# Fitting a nanobody to a DUF4864 protein

The target is a DUF4864 domain-containing protein from the bacterium Aliiroseovarius. The site in question spans a helical stretch and the neighboring beta strands, and it mixes hydrophobic side chains with polar ones.

Target sequence: MRFPTSLLLAMALMLSPAYAQEQSIEDVISSQIDAFGAQDADKAFSYASPTIQSLFGTPEAFGMMVQNGYPMVQNPAELEYVDQITNGSYTLQRLRIQDQSGQDHWFAYEMIVIDGDWRINGVYRIGPIGLSA

Starting nanobody: QVQLVETGGGSVQAGDSLTLSCAASERIPNLIVLGWYRQVPGKEREPVAALNTDTDKTNYADSVEGRFTISRDNAKNTMYLRMSSLKPEDTAVYYCAALPEGLRIRWPLYWGQGTQVTVSS

In silico complex, binder last:
Amino acid sequence: MRFPTSLLLAMALMLSPAYAQEQSIEDVISSQIDAFGAQDADKAFSYASPTIQSLFGTPEAFGMMVQNGYPMVQNPAELEYVDQITNGSYTLQRLRIQDQSGQDHWFAYEMIVIDGDWRINGVYRIGPIGLSA
Amino acid sequence: QVQLVETGGGSVQAGDSLTLSCAASERIPNLIVLGWYRQVPGKEREPVAALNTDTDKTNYADSVEGRFTISRDNAKNTMYLRMSSLKPEDTAVYYCAALPEGLRIRWPLYWGQGTQVTVSS
Repeated sequence: MRFPTSLLLAMALMLSPAYAQEQSIEDVISSQIDAFGAQDADKAFSYASPTIQSLFGTPEAFGMMVQNGYPMVQNPAELEYVDQITNGSYTLQRLRIQDQSGQDHWFAYEMIVIDGDWRINGVYRIGPIGLSA
Repeated sequence: QVQLVETGGGSVQAGDSLTLSCAASERIPNLIVLGWYRQVPGKEREPVAALNTDTDKTNYADSVEGRFTISRDNAKNTMYLRMSSLKPEDTAVYYCAALPEGLRIRWPLYWGQGTQVTVSS
């Protein structure tokens, strides 16, 4: 008994393309923050753009710099996504991170698309955003 | 353009101390982290020490904890790595790095060109 080759190919195509998974900007950022909180530098590094990966060189270098300079992203008490500002080839996701002491920190994450996936291409502090306060 | 220049490397014997300096050509605004890294030929660059410029909190690699001290002198735009009880395993090229906040995260980390430290047994 023979299976038609075209039937197997059609089933594979239907399953693969229909389930293709693009994480949203918020999903990517949340996943990296979760990876930092789990002390998983490799996973946190994987969400960074190729440019950021080249800057830091290795997941260990990246993890130590972030742990030292941005401790609030490792164990946030709250995370609030505020808005997105698209500027040509990138999107700035603005967000608030509350640290474990209750202090608010405001960031803009520069997000770019690499091969259909969102990647973090920069993170910088910004002033408080009065949108919800 | 900001340049970081390491000095103070050289050849020493096991057990000796050595202090590396890293001078910035100009003040870097909004610095967040200052760091030292090292690279053995054929291996990837590894972190050695980091200093938070706001809190002065430090982090060290396990292999150097208790033997190395990172510090800085803001008036001179200079950071230091004091290395004591040196071992042959500390032989590497040492690089300083500076991470500013804001749009500078999108630019390369400021890296020095490296200074060789060789520790003979």

Each step makes two mutations in the current lead, the best design so far. All structures and effects described here come from computation, not from experiments. Residues are numbered sequentially along each chain rather than by an antibody scheme, and mutations are always in the nanobody, whose binding loops are CDR1, CDR2 and CDR3.

## Step 1: T58P and A97G

Thr58 in CDR2 becomes proline, and Ala97 in CDR3 becomes glycine. The starting nanobody cannot be placed reliably on the target, so its contacts are unknown.

The pair ranks worse. Its placement is also uncertain, leaving no contacts to explain why.

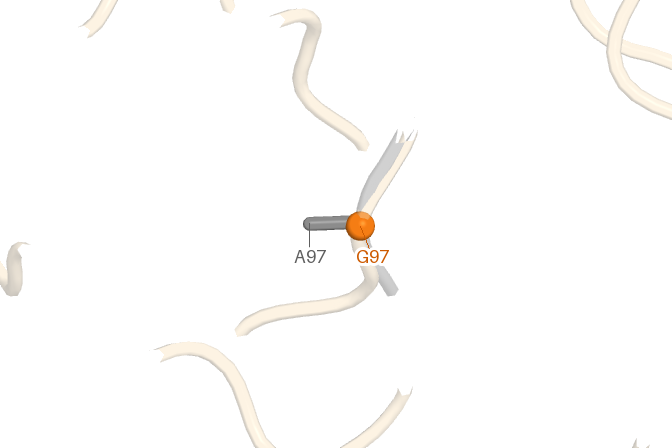
A97G, with the old binder laid onto the new pose, the old side chain gray and the new orange; target residues, blue in close-ups, are too distant to appear here. The close-ups each come from a single predicted structure, whose polar contacts are dashed; the discussion ignores those that don't recur across predictions.

## Step 2: N59D and L103F

Again from the start, Asn59 in CDR2 becomes a negatively charged aspartate, and Leu103 in CDR3 becomes phenylalanine.

The predicted effect is negative. No trustworthy pose emerges, so the cause stays open.

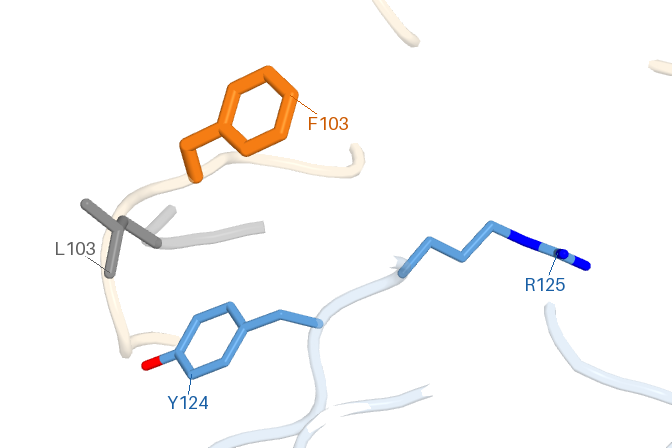
L103F beside target Tyr124 and Arg125.

## Step 3: N52L and L109H

CDR2 trades polar Asn52 for leucine, while CDR3 trades hydrophobic Leu109 for histidine.

This variant scores below the starting design, and its position is too uncertain to interpret.

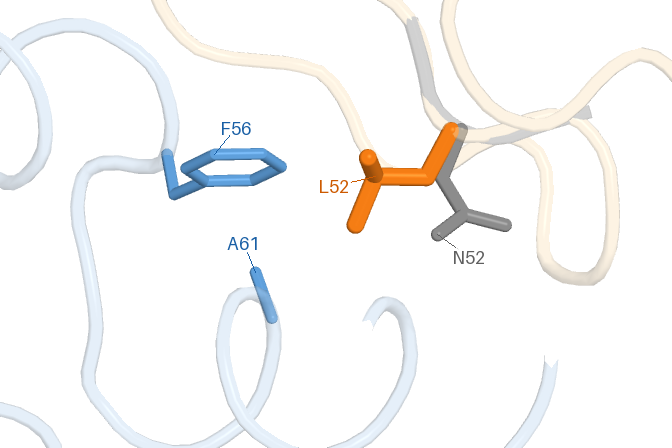
N52L with target Phe56 and Ala61, the old binder laid onto the new pose.

## Step 4: L103G and L109W

Two CDR3 leucines change: Leu103 loses its side chain, and Leu109 grows into tryptophan.

The design comes out behind in the prediction, still without a dependable pose. The starting nanobody remains the current lead.

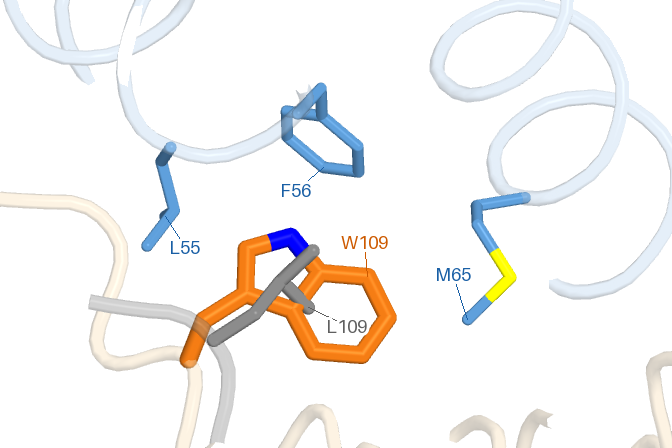
L109W near target Leu55, Phe56 and Met65.

## Step 5: K57H and I105L

Lys57 in CDR2 becomes histidine, and Ile105 in CDR3 becomes its isomer, leucine. Neither old residue has known contacts.

The variant ranks better and becomes the current lead, now with a credible pose. The backbone of His57 hydrogen-bonds to target Asn68, while Leu105 grazes target Glu110, Asn121 and Tyr124. A backbone bond does not require histidine, so the benefit may lie in loop shape, and neither mutation can take sole credit.

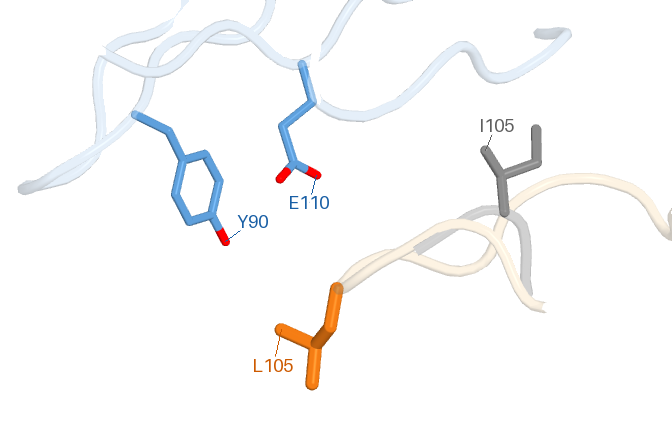
I105L with target Tyr90 and Glu110, the old binder laid onto the new pose.

## Step 6: A97I and P108Y

Both mutations fall in CDR3. Ala97 only brushes target Met65, and Pro108 has no lasting contact.

Predicted affinity is higher, and both are carried forward. Ile97 rests against target Met65, plausibly filling space that alanine leaves empty, while Tyr108 just reaches target Leu55.

The wider interface shifts too, which may matter as much. Nanobody Tyr37 moves its hydrogen bond from the backbone of target Ala61 to that of Phe56, and nanobody Pro47 and Ala50 settle onto target Ala61 and Met65, respectively. In exchange, nanobody Val33 leaves target Met65, and nanobody Arg45 loses its backbone bond to target Thr58.

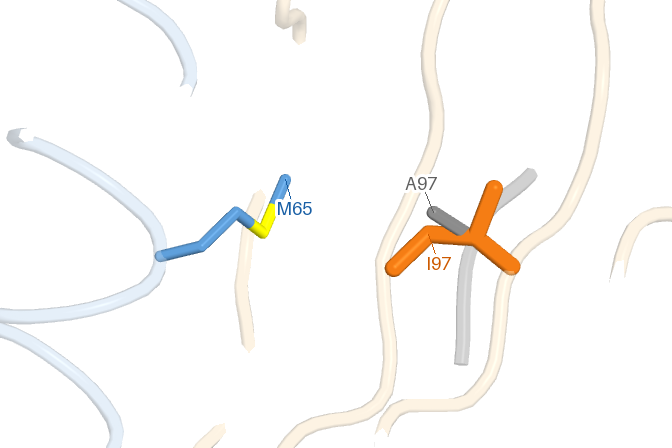
A97I next to target Met65.

## Step 7: L51V and L109Q

Leu51 in CDR2, which skims target Asn68, shrinks to valine. Leu109 in CDR3, which lies against target Leu55, becomes glutamine.

The result scores far below the current lead. Both new residues keep those contacts, but nanobody Tyr37 loses its bond to target Phe56, and nanobody Leu105 its packing against target Tyr124. A polar amide is probably a poor partner for target Leu55, although the valine could also contribute.

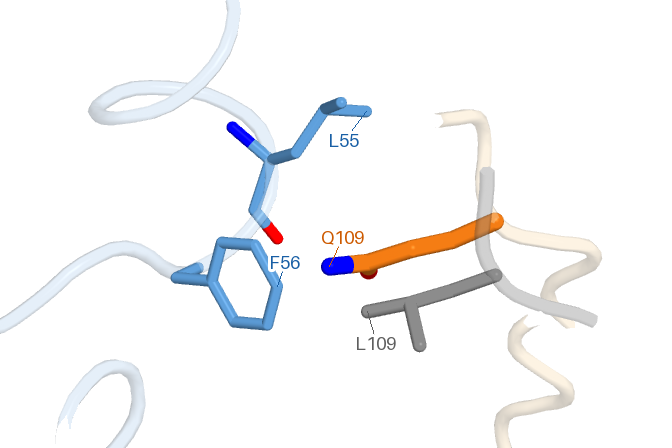
L109Q beside target Leu55 and Phe56.

## Step 8: L105F and L109I

In CDR3, Leu105 sits against target Tyr90 and Tyr124, with a backbone hydrogen bond to the latter. Leu109 leans on target Leu55.

The pair comes out ahead in the prediction and becomes the current lead. Phe105 gives up the backbone bond and target Tyr90, nestling among target Leu92, Ala108 and Tyr124. Ile109 reaches target Phe56 as well as Leu55. Better hydrophobic coverage is a likely reason, with a flat ring on the strands and a branched side chain on the helical patch.

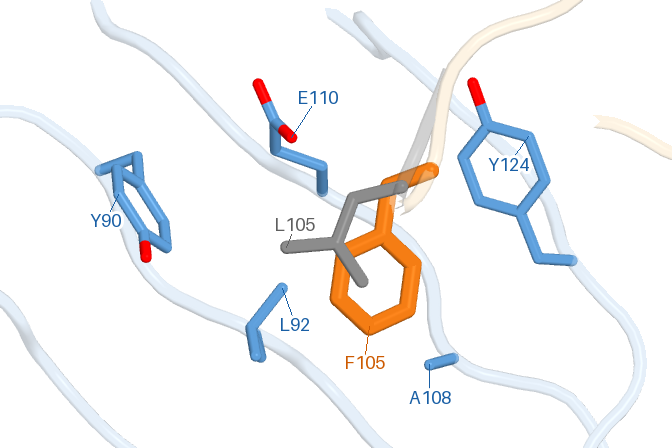
L105F among target Tyr90, Leu92, Ala108, Glu110 and Tyr124.

## Step 9: I32L and R106L

Ile32 in CDR1 covers target Gly69 and Tyr70, while Arg106 in CDR3 has no consistent partner. Both become leucine.

The variant ranks about the same and is not kept. Leu32 covers the same residues, and Leu106 grazes target Tyr124. Nanobody Glu101 gains packing with target Tyr70 and a salt bridge to target Arg125, but nanobody Trp107 loses its contact with target Val66 and its bond to target Tyr70. These changes may cancel out.

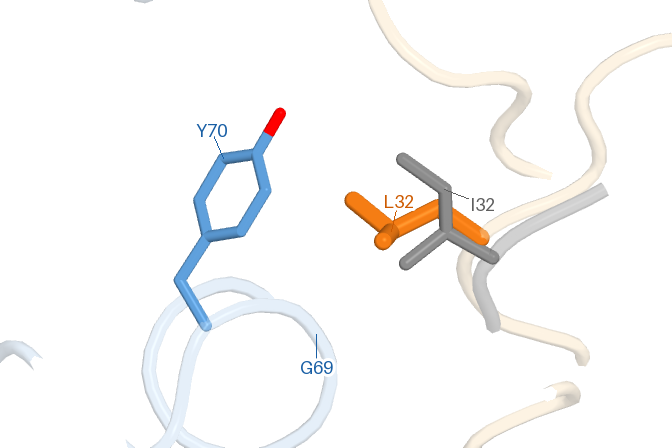
I32L by target Gly69 and Tyr70.

## Step 10: A50Y and T58I

Two CDR2 residues grow. Ala50 is tucked against target Met64, Met65 and Asn68, and Thr58 lightly touches that same asparagine.

The predicted effect is strongly negative. Tyr50 keeps alanine's neighbors and adds hydrogen bonds with target Ala61 and Asn68, while Ile58 stays peripheral. Nanobody Leu99 and Trp107 gain packing too. However, nanobody Tyr37 loses its hold on target Phe56 and Met65, and nanobody Val33 leaves target Asn68. The large ring may wedge the surfaces out of register, a cost that new contacts need not repay.

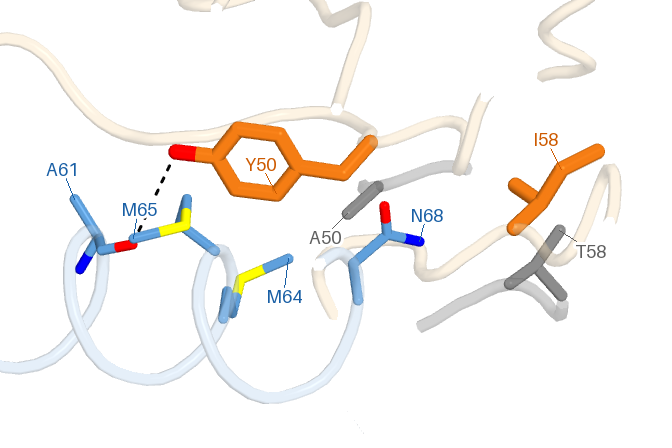
A50Y and T58I with target Ala61, Met64, Met65 and Asn68.

## Step 11: A50E and L99Q

Ala50, facing target Met64, Met65 and Asn68, becomes glutamate. Leu99 in CDR3, resting on target Phe56, becomes glutamine.

Predicted affinity is far lower, and the pose is no longer reliable. Burying a charge beside methionines and setting an amide against a phenyl ring could both be costly.

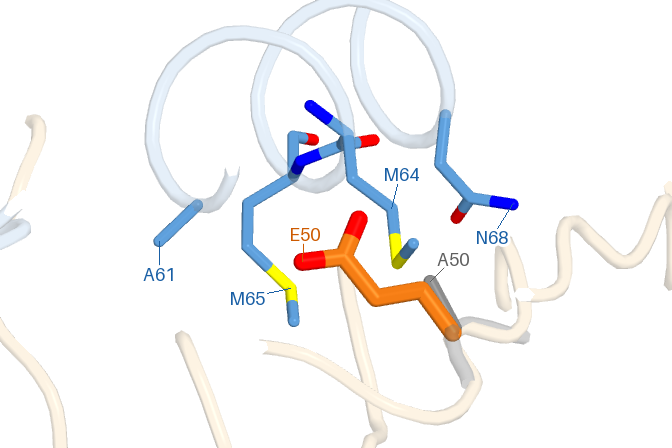
A50E laid onto the earlier design's pose, with target Ala61, Met64, Met65 and Asn68.

## Step 12: I32S and N59W

Serine replaces Ile32, which lies over target Gly69 and Tyr70. Tryptophan replaces Asn59, which hydrogen-bonds to target Asn68.

This design ranks far worse and cannot be placed with confidence. Serine probably surrenders hydrophobic contact, and tryptophan may be too bulky to reproduce the pairing of two amides.

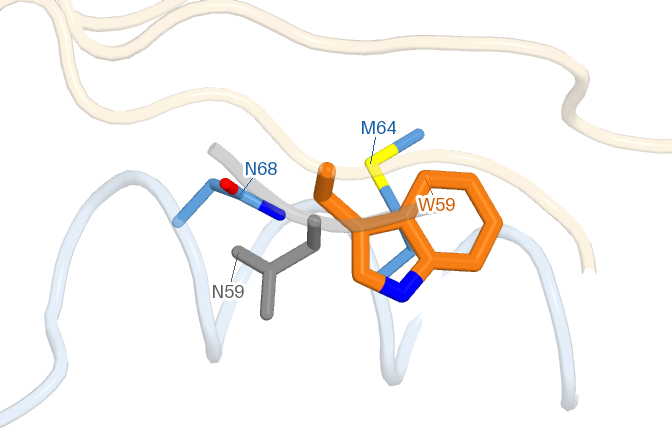
N59W near target Met64 and Asn68.

## Step 13: L99F and I109L

Leu99, on target Phe56, becomes phenylalanine. Ile109, on target Leu55 and Phe56, returns to leucine.

The prediction is roughly level, so the current lead stands. Phe99 touches target Tyr70 as well as Phe56, and Leu109 keeps both of isoleucine's partners. This patch seems to accept more than one hydrophobic shape.

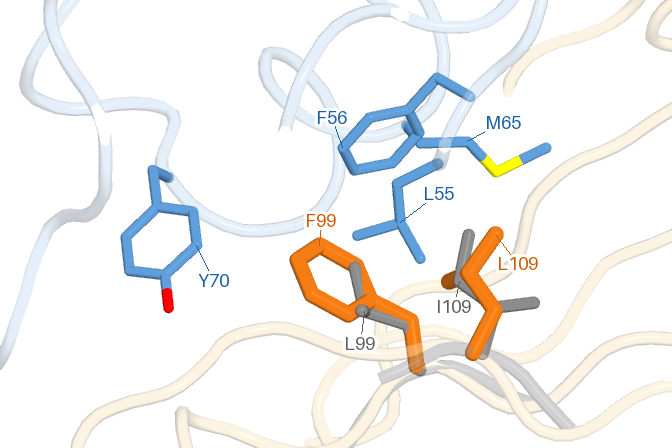
L99F and I109L with target Leu55, Phe56, Met65 and Tyr70.

## Step 14: L103R and I109L

Leu103, which has no stable target contact, becomes arginine. Ile109, against target Leu55 and Phe56, again becomes leucine.

Predicted affinity hardly changes, and neither mutation is kept. Arg103 brushes target Tyr124, and Leu109 packs against target Leu55 alone. Position 103 probably lies exposed enough to tolerate a charge. Two neutral results with Leu109 also suggest, without isolating it, that Phe105 drives the gain in step 8.

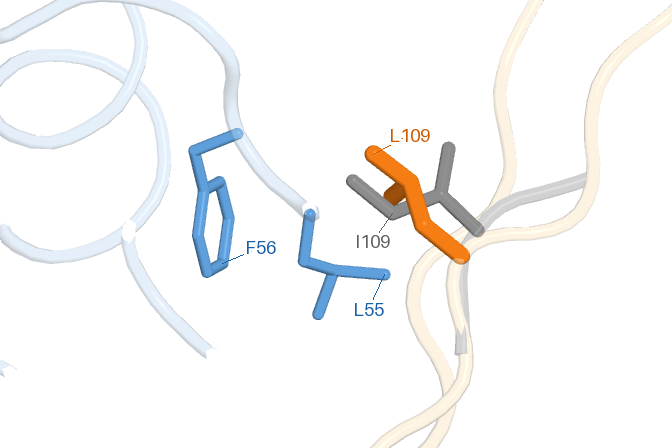
I109L beside target Leu55 and Phe56.

## Step 15: A50W and Y108I

Tryptophan takes Ala50's place against target Met64, Met65 and Asn68. Tyr108, in marginal contact with target Leu55, becomes isoleucine.

The variant comes out far behind in the prediction, with no dependable pose. Crowding at position 50 would agree with step 10, though losing Tyr108 may also matter.

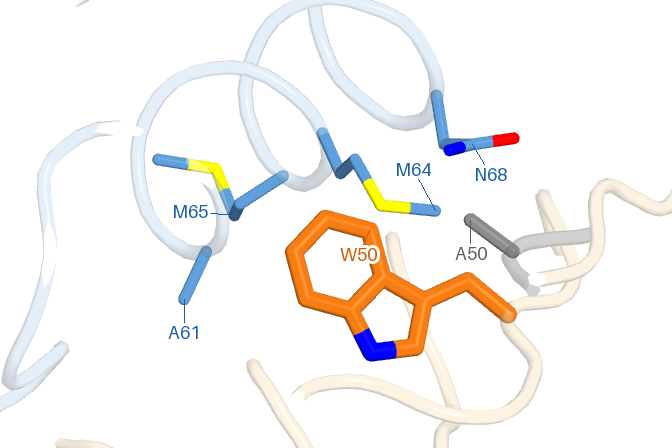
A50W with target Ala61, Met64, Met65 and Asn68.

## Step 16: T58Y and N59F

Two CDR2 neighbors turn aromatic. Thr58 only skims target Asn68, whereas Asn59 hydrogen-bonds to it.

The pair scores far below the current lead, and its placement becomes uncertain. Phenylalanine's side chain cannot make that bond, a plausible cause that echoes step 12.

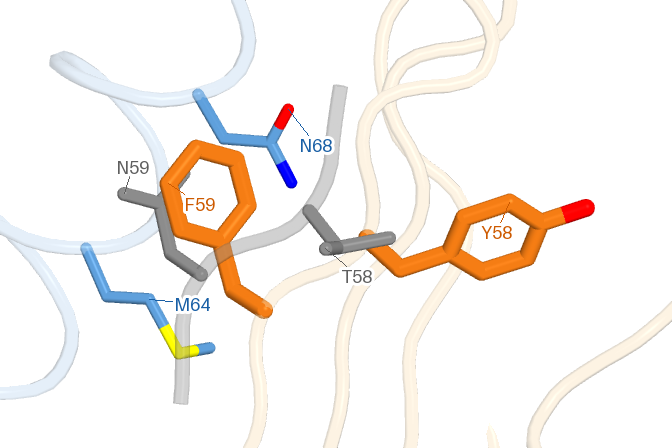
T58Y and N59F near target Met64 and Asn68.

## The final design

The best design is the one from step 8, carrying K57H, A97I, I105F, P108Y and L109I relative to the start. It ranks far better than the starting nanobody and has a confidently predicted interface.

Final sequence: QVQLVETGGGSVQAGDSLTLSCAASERIPNLIVLGWYRQVPGKEREPVAALNTDTDHTNYADSVEGRFTISRDNAKNTMYLRMSSLKPEDTAVYYCIALPEGLRFRWYIYWGQGTQVTVSS

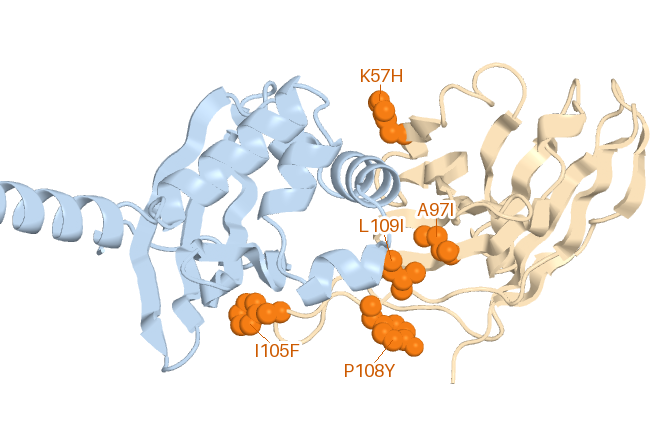
The final complex, with the target pale blue, the nanobody pale orange and side chains that differ from the start as orange spheres.

## What this target wants

The predictions favor a hydrophobic CDR3 that bridges helices and strands. An aromatic ring at nanobody position 105 suits target Leu92, Ala108 and Tyr124. Around target Leu55 and Phe56, leucine or isoleucine serves at position 109, and leucine or phenylalanine at 99. In CDR1, isoleucine or leucine at 32 covers target Gly69 and Tyr70.

In CDR2, they favor small and polar residues: alanine at 50 against the target's methionines, and asparagine at 59, which joins nanobody Asn52 and the backbone of His57 in hydrogen-bonding to target Asn68.

Several unmutated nanobody residues also carry the modelled interface. Trp107 packs among target Ile52, Phe56, Val66, Tyr70 and Val123, and Glu101 hydrogen-bonds to target Tyr70 and Arg125. Framework Pro47 and Tyr37 lie on the helical face, and Tyr37's bond to the backbone of target Phe56 disappears in two large setbacks.

Because mutations come in pairs, blame for any single one is an inference. Still, the predictions argue against bulk or charge at nanobody position 50, aromatic rings at 59, and polar side chains at 32, 99 and 109.